# Antibody substitutions against the lichenan-specific phosphotransferase enzyme IIA component

The surface this antibody covers is helical and rich in glutamate, with a lysine and several nonpolar side chains among the acids. It belongs to a bacterial protein, the lichenan-specific phosphotransferase enzyme IIA component.

Target sequence: MEEIIMNLIVHSGEVRSYSMEAIQCAKKGEIDEAKELIEKASTELSEAHNVQTSLIQKEASGEKTEISLLMVHAQDHLMTSMTLKYLASEIIEIHEELRKR

Starting antibody Fv: VH: QVQLVQSGAEVKKPGASVKVSCKASGYTITSTYLEWVRQAPRQGLEWMGEIILETGKSRLNQKFKDRVTMTRDTSTSTVYMELSSLRSEDTAVYYCARLDKVIFTAYWGQGTLVTVSS VL: DIVMTQTPLSLSVTPGQPASISCRSSQSVLSFNGKSSLYWYLHKPGQPPQLLIYEASNRASGVPDRFSGSGSGTDFTLKISRVEAEDVGVYYCMQAFGGRSTFGGGTKVEIK

Folding the sequences together gives this model.
Amino acid sequence: MEEIIMNLIVHSGEVRSYSMEAIQCAKKGEIDEAKELIEKASTELSEAHNVQTSLIQKEASGEKTEISLLMVHAQDHLMTSMTLKYLASEIIEIHEELRKR
Amino acid sequence: QVQLVQSGAEVKKPGASVKVSCKASGYTITSTYLEWVRQAPRQGLEWMGEIILETGKSRLNQKFKDRVTMTRDTSTSTVYMELSSLRSEDTAVYYCARLDKVIFTAYWGQGTLVTVSS
Amino acid sequence: DIVMTQTPLSLSVTPGQPASISCRSSQSVLSFNGKSSLYWYLHKPGQPPQLLIYEASNRASGVPDRFSGSGSGTDFTLKISRVEAEDVGVYYCMQAFGGRSTFGGGTKVEIK
């Protein structure tokens, strides 16, 4: 359980970090580097999502997982980081379009 | 426990290519990257790049961009680094490596000596 | 690329005495997570590099508490409170900010 929580928090943190760096690259006009960083963020998100998916499948099959405040915190990290990654992708696209005009 | 096992030492002539393998075993990989680092005689460590195991995409040190290709085989948990147009200054020990931030450790292959000589 | 500058280039230490190694980056390696993407390795002859410190100040698994790291942003220090014979080797700082890594030039530590 502690390893699961740490896995979610660590990978979600990496998603956040790469997403924010990608936005900074897009602001500088470094669109290709921004896209590469979003791909790294997507890889980190996949790692965390696989852990979350296995827990959801256990619960759907009737197996209960104990909920702790730290587990809730880890899920918050995952969900907020996923949203940030998607928004970062949209911001990169906006910057790419602005430079064409 | 995680092990990174590299292919054996190689001797090559200038202008040839070398392909070094790195096989991961013993633990489910929680990170999808493997990195390559080299050290020439009497020199420091030099990062060559990384490969994402899931996608096969790589990010390369610009110094090597035109000469390095990184690939992987997910079915065997193996990554490859190929360095082309070899020069004598490419004589080095080549390492694959992976940082595991969840358990706060780094895994390194044993190193592969590549010697480039006439 | 982010250039990492280590000082000194070499260090000769009497056993049991402290040692201090400095690393400076050409730009901030502070991640948006609030953590510096800065790592310390020890490379002994005939062995692969060994991780000592991750994220500037945290000891890696199995690393003795005589090793400590400090600093943030651009200026970082590795300290060995009492150097032992097994600590001989070349120490490298490494940054991984933005997913592209660079190493410092290394600091050779020898026993006097």

All structures here, and all judgments of whether binding rises, falls or holds, are computed rather than measured. Numbering is sequential along each chain. Each mutant is compared with the parent sequence, meaning the best design so far.

## Heavy-chain Tyr27Asp + light-chain Arg100Ser

Heavy-chain Tyr27 has no lasting contact, while light-chain Arg100 forms salt bridges with target Glu33 and Glu36. With these substitutions, the modelled complex seems more loosely bound, and the parent stays. The mutant's placement is uncertain, but removing a positive charge and adding a negative one probably suits this acidic surface poorly.

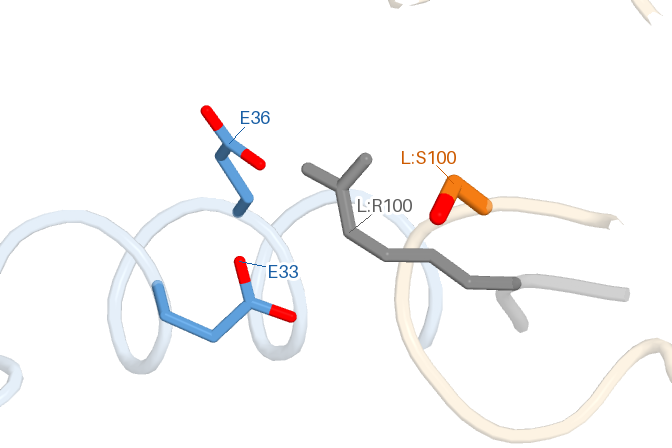
Light-chain Arg100Ser near target Glu33 and Glu36, with the old side chain gray, the new one orange and target residues blue. Throughout, dashed lines are the polar contacts of just the one model drawn; some don't hold up in repeat predictions, and the text doesn't count them.

## Heavy-chain Lys57Asn + light-chain Phe32Thr

Heavy-chain Lys57 pairs with target Glu39, and light-chain Phe32 rests against target Met20, Glu21 and Gln24. Predicted binding moves downward, so neither substitution is kept. No reliable structure emerges; the lost charge, the lost ring or both could be responsible.

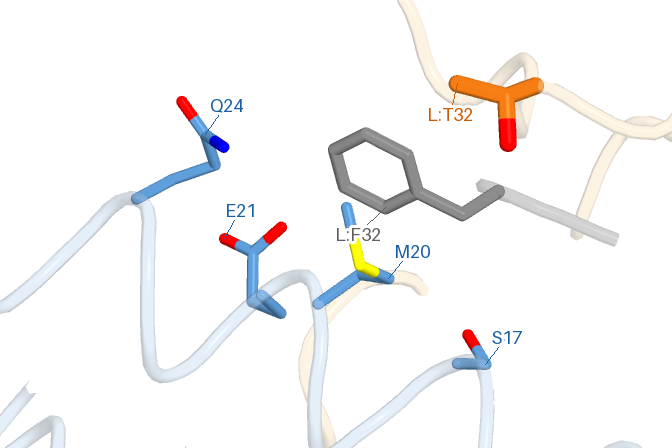
Light-chain Phe32Thr, overlaid on the parent's pose, near target Met20, Glu21 and Gln24.

## Heavy-chain Phe104Tyr + Thr105Glu

In CDR-H3, Phe104 grazes target Met6, and Thr105 has no regular partner. In a word, the prediction is worse, and the parent stands. The mutant has no dependable pose, and the sparse original contacts do not explain the decline.

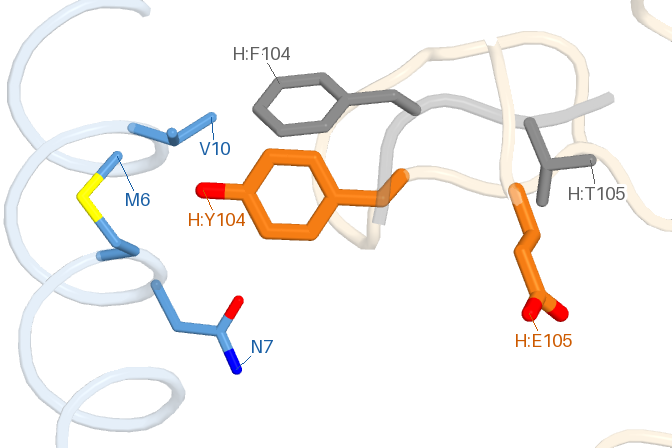
Heavy-chain Phe104Tyr + Thr105Glu near target Met6, Asn7 and Val10.

## Light-chain Phe32Asp + Asn33Arg

Light-chain Phe32 covers the patch around target Met20, while its neighbor Asn33 hydrogen-bonds to the backbone of target Gly13. Following these substitutions, the complex is predicted to be far less stable, and both are dropped. The geometry is unresolved, but aspartate would plausibly sacrifice nonpolar packing and repel target Glu21.

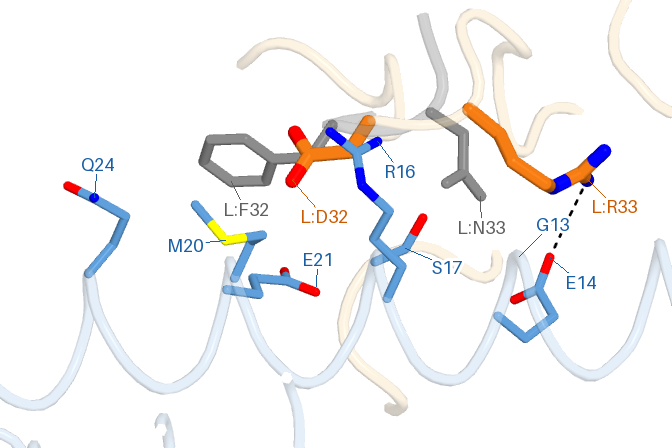
Light-chain Phe32Asp + Asn33Arg near target Gly13, Met20, Glu21 and Gln24.

## Heavy-chain Thr32Leu + Ile52Tyr

Both original residues lean on target Thr43, and heavy-chain Thr32 also reaches target Glu47. With this pair, the computed complex seems less tightly bound, leaving the parent in place. The new contacts cannot be trusted, though two larger side chains may crowd this spot.

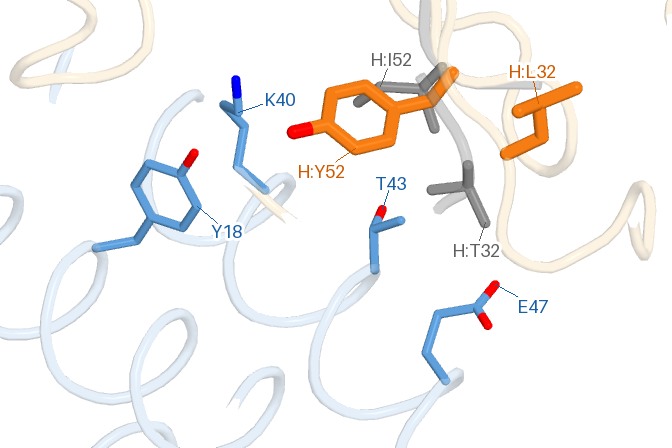
Heavy-chain Thr32Leu + Ile52Tyr, overlaid on the parent's pose, near target Thr43 and Glu47.

## Heavy-chain Ile52Leu + Val102Gln

Heavy-chain Ile52 touches target Thr43, and Val102 in CDR-H3 sits against target Asn7 and Val10. The direction of predicted binding is steeply downward, and the mutant is set aside. It has no convincing pose. A longer, polar glutamine may fit poorly against target Val10, although the leucine could also contribute.

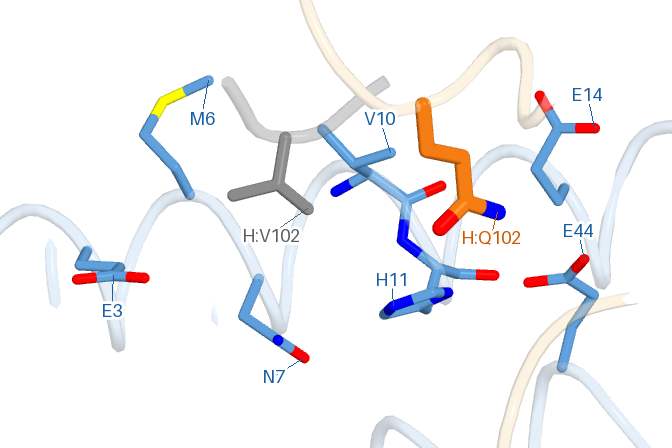
Heavy-chain Val102Gln, overlaid on the parent's pose, near target Asn7 and Val10.

## Heavy-chain Tyr27Gly + Thr32Ser

In CDR-H1, Tyr27 makes no persistent contact, whereas Thr32 meets target Thr43 and Glu47. The computed verdict is roughly neutral, and the parent is retained. Ser32 makes a backbone hydrogen bond with target Glu47, perhaps offsetting lost packing, while Gly27 remains unengaged.

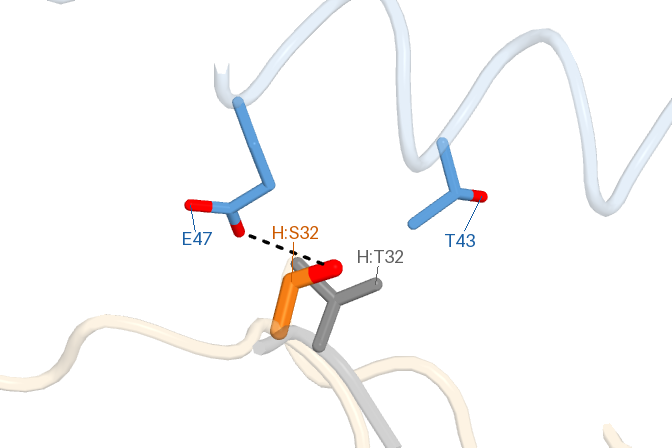
Heavy-chain Thr32Ser beside target Thr43 and Glu47.

## Heavy-chain Ile29Thr + Ile52Val

Heavy-chain Ile29 has no consistent partner, and Ile52 lies against target Thr43. After these substitutions, the modelled complex is about equally stable, so the parent continues. Valine still reaches target Thr43, suggesting that isoleucine's extra carbon is dispensable. Thr29 gains no contact, and light-chain Ser31 loses its hydrogen bond to target Ser17.

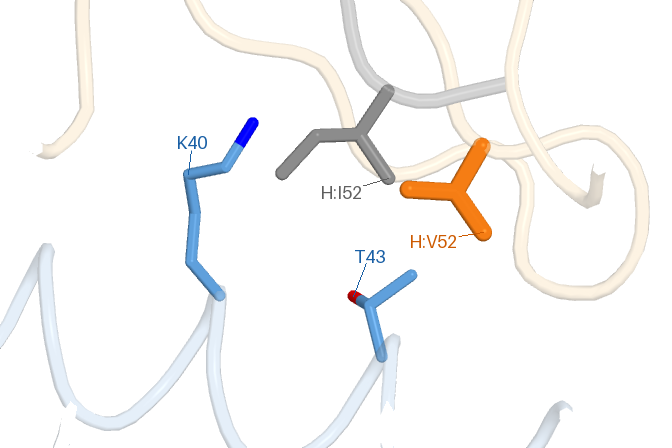
Heavy-chain Ile52Val beside target Lys40 and Thr43.

## Heavy-chain Thr30Ser + light-chain Ser31Arg

Heavy-chain Thr30 makes a backbone hydrogen bond with target His11, and light-chain Ser31 hydrogen-bonds to target Ser17. With both replaced, the predicted complex seems far more tightly bound, and this mutant becomes the parent sequence.

Arg31 forms salt bridges with target Glu14 and Glu21, while Ser30 merely brushes target Glu47. Heavy-chain Tyr33 also gains a hydrogen bond to the backbone of target Lys40. Arginine's long, charged side chain links acids two helical turns apart, which is the likeliest explanation, although neither substitution is tested alone.

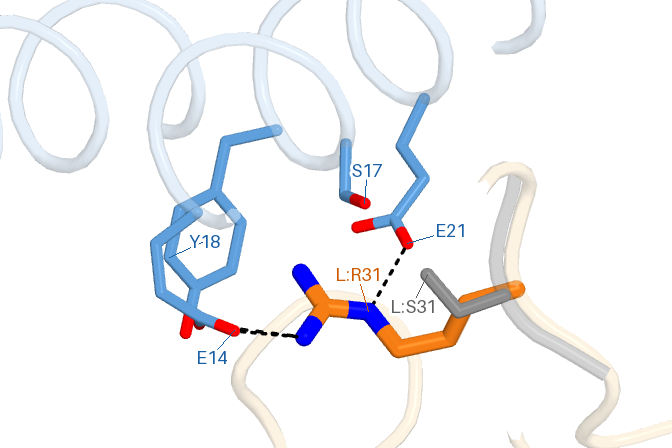
Light-chain Ser31Arg among target Glu14, Ser17, Tyr18 and Glu21.

## Heavy-chain Tyr33Gln + light-chain Arg31Phe

Heavy-chain Tyr33 lies across target Lys40, Thr43 and Glu44, and light-chain Arg31 bridges target Glu14 and Glu21. Expected binding turns sharply downward, so both parent residues stay. The mutant cannot be placed reliably, but phenylalanine cannot form salt bridges, and glutamine probably replaces tyrosine's broad packing face poorly.

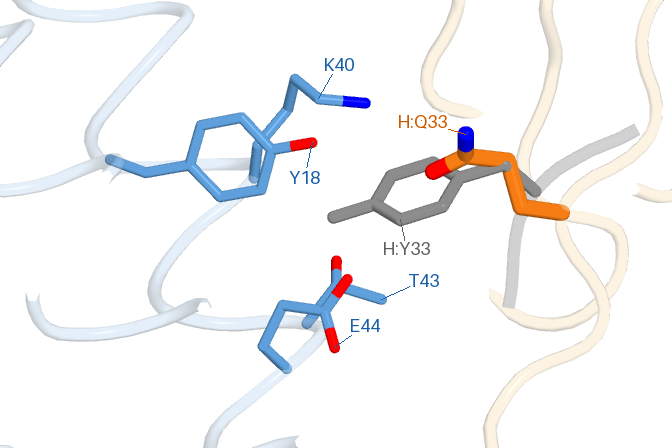
Heavy-chain Tyr33Gln, overlaid on the parent's pose, near target Lys40, Thr43 and Glu44.

## Heavy-chain Ile52Asp + light-chain Gly99Val

Heavy-chain Ile52 contacts target Thr43, while light-chain Gly99 only skims target Tyr18 and Lys40. Summed up in a word, the prediction is better, and both substitutions carry forward.

Asp52 keeps the packing and adds a hydrogen bond to target Thr43. Val99 settles against target Glu33, Glu36 and Leu37. Nearby, heavy-chain Arg59 trades salt bridges with target Glu33 and Glu36 for one with Glu39, and light-chain Arg100 releases target Glu33. The added packing and hydrogen bonding may outweigh those losses.

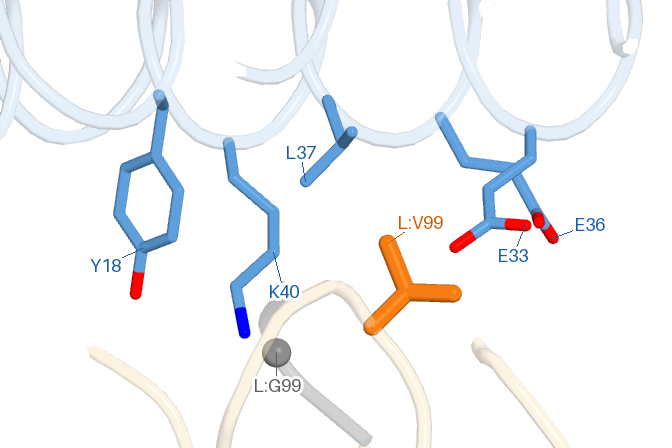
Light-chain Gly99Val near target Glu33, Glu36, Leu37 and Lys40.

## Heavy-chain Thr55Lys + Ala106Met

Heavy-chain Thr55 scarcely reaches target Thr43, and Ala106 has no sustained contact. Following these substitutions, the computed complex is about as stable as before, and neither is adopted. Lys55 hydrogen-bonds to target Ser42 and touches Thr43, while Met106 stays unengaged. The gain may be cancelled elsewhere, since heavy-chain Tyr33 loses its hydrogen bond to target Glu44, and heavy-chain Arg59 its salt bridge to target Glu39.

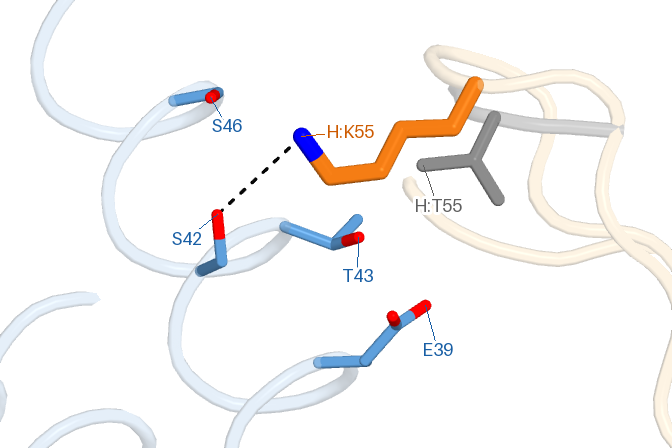
Heavy-chain Thr55Lys near target Glu39, Ser42, Thr43 and Ser46.

## Light-chain Phe97Tyr + Val99Asn

In CDR-L3, Phe97 rests on target Glu21, and Val99 on target Glu33, Glu36 and Leu37. With this pair, the modelled complex seems about as tightly bound, so the parent is unchanged. Both new residues preserve the packing, and Asn99 adds hydrogen bonds to target Glu33. Such bonds may bring little net benefit because they replace bonds to water.

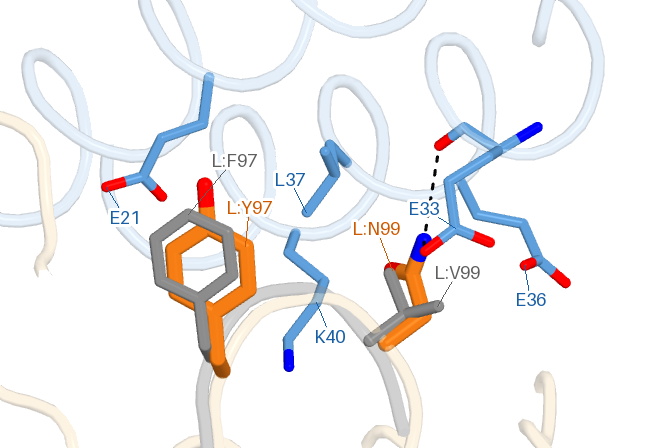
Light-chain Phe97Tyr + Val99Asn near target Glu21, Glu33, Glu36 and Leu37.

## Heavy-chain Ser30Asn + Thr32Pro

Heavy-chain Ser30 lightly touches target Glu47, and Thr32 packs against it. Predicted binding moves upward, making this mutant the parent sequence.

Asn30 hydrogen-bonds to target Asn7, and Pro32 contacts target Thr43 and Glu47. Heavy-chain Val102 gains contact with target Met6, while heavy-chain Lys101 loses packing against target Glu14 but keeps their salt bridge. The new contacts may help, as may proline's stiffening of the loop; their shares cannot be separated.

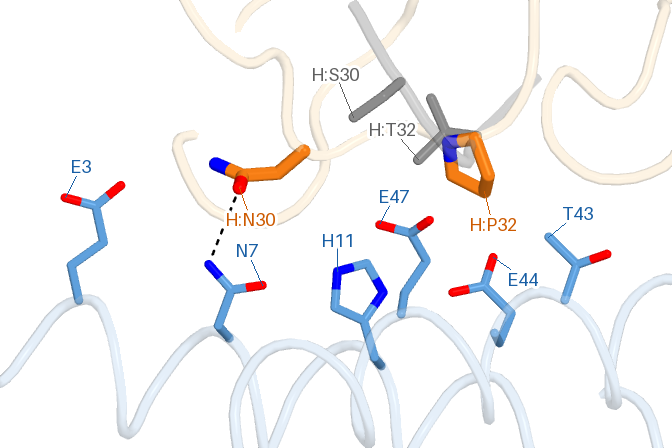
Heavy-chain Ser30Asn + Thr32Pro near target Asn7, Thr43 and Glu47.

## Heavy-chain Arg59Lys + light-chain Gly98Val

Heavy-chain Arg59 lies against target Glu36 and, despite their like charges, target Lys40. Light-chain Gly98 grazes target Tyr18, Glu21, Leu37 and Lys40. The computed verdict is much worse, and the parent holds.

Lys59 still touches target Glu36 and pairs with Glu39, but Val98 has no stable contact, and heavy-chain Tyr33 loses its hold on target Glu44. Valine may distort a loop that needs glycine, or lysine may pack less well than arginine.

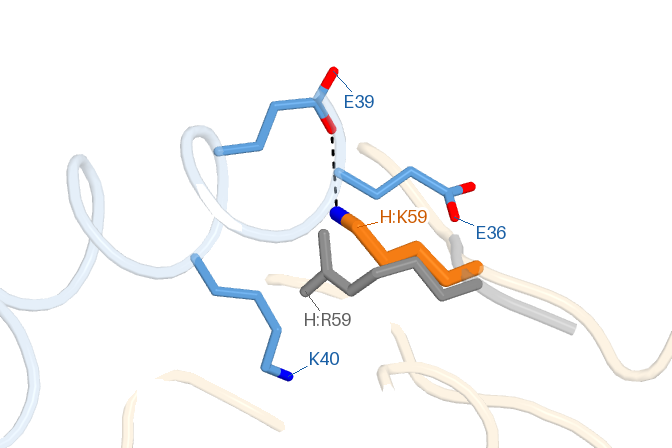
Heavy-chain Arg59Lys near target Glu36, Glu39 and Lys40.

## Heavy-chain Tyr33Gly + light-chain Phe32Leu

Heavy-chain Tyr33 spans target Lys40, Thr43 and Glu44, and light-chain Phe32 covers target Met20 and Gln24. After these substitutions, the complex is predicted to be less stable, and neither is kept.

Gly33 loses the tyrosine's contacts, while Leu32 touches target Met20 and Glu21. Heavy-chain Lys101 gains a salt bridge to target Glu44 as heavy-chain Lys57 loses one to target Glu39. The missing aromatic surfaces are a plausible cause.

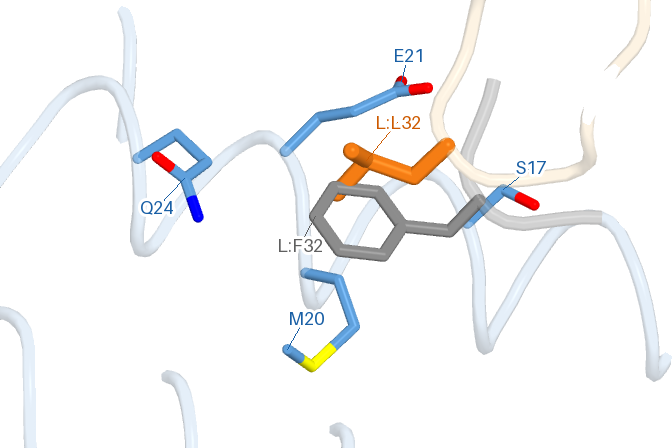
Light-chain Phe32Leu near target Ser17, Met20, Glu21 and Gln24.

## The resulting design

The best-ranked design carries heavy-chain Thr30Asn + Thr32Pro + Ile52Asp and light-chain Ser31Arg + Gly99Val. Its predicted binding is far better than that of the start, and its interface is modelled with confidence.

Final sequence: VH: QVQLVQSGAEVKKPGASVKVSCKASGYTINSPYLEWVRQAPRQGLEWMGEIDLETGKSRLNQKFKDRVTMTRDTSTSTVYMELSSLRSEDTAVYYCARLDKVIFTAYWGQGTLVTVSS VL: DIVMTQTPLSLSVTPGQPASISCRSSQSVLRFNGKSSLYWYLHKPGQPPQLLIYEASNRASGVPDRFSGSGSGTDFTLKISRVEAEDVGVYYCMQAFGVRSTFGGGTKVEIK

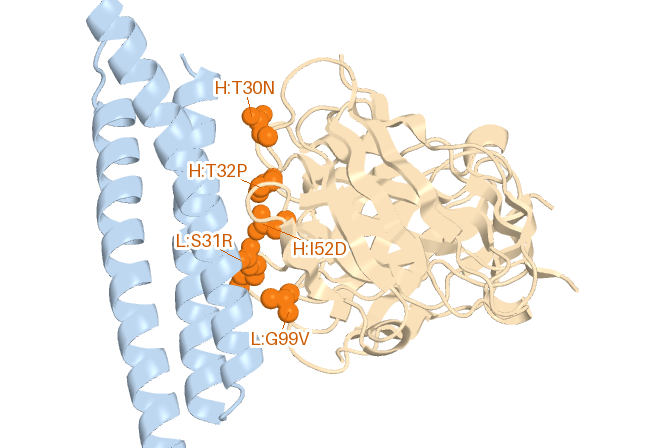
The whole final complex, with the target pale blue, the antibody pale orange and side chains that differ from the start as orange spheres.

## What this target wants from a binder

The predictions favor positive side chains facing the target's glutamates: light-chain Arg31 between Glu14 and Glu21, heavy-chain Lys101 at Glu14, heavy-chain Lys57 at Glu39 and light-chain Arg100 at Glu36. Heavy-chain Glu50 supplies the opposite charge for target Lys40.

For packing, they favor aromatic rings at heavy-chain 33 and light-chain 32 and 97, with compact residues at heavy-chain 32 and 102. Light-chain 99 accepts valine or asparagine. Short hydrogen-bonding side chains suit heavy-chain 30 and 52.

Because every substitution comes paired with another, these preferences are inferences. The predictions argue against stripping away the positive charges or aromatic rings, crowding target Thr43 with bulky residues, and replacing light-chain Gly98 together with heavy-chain Arg59.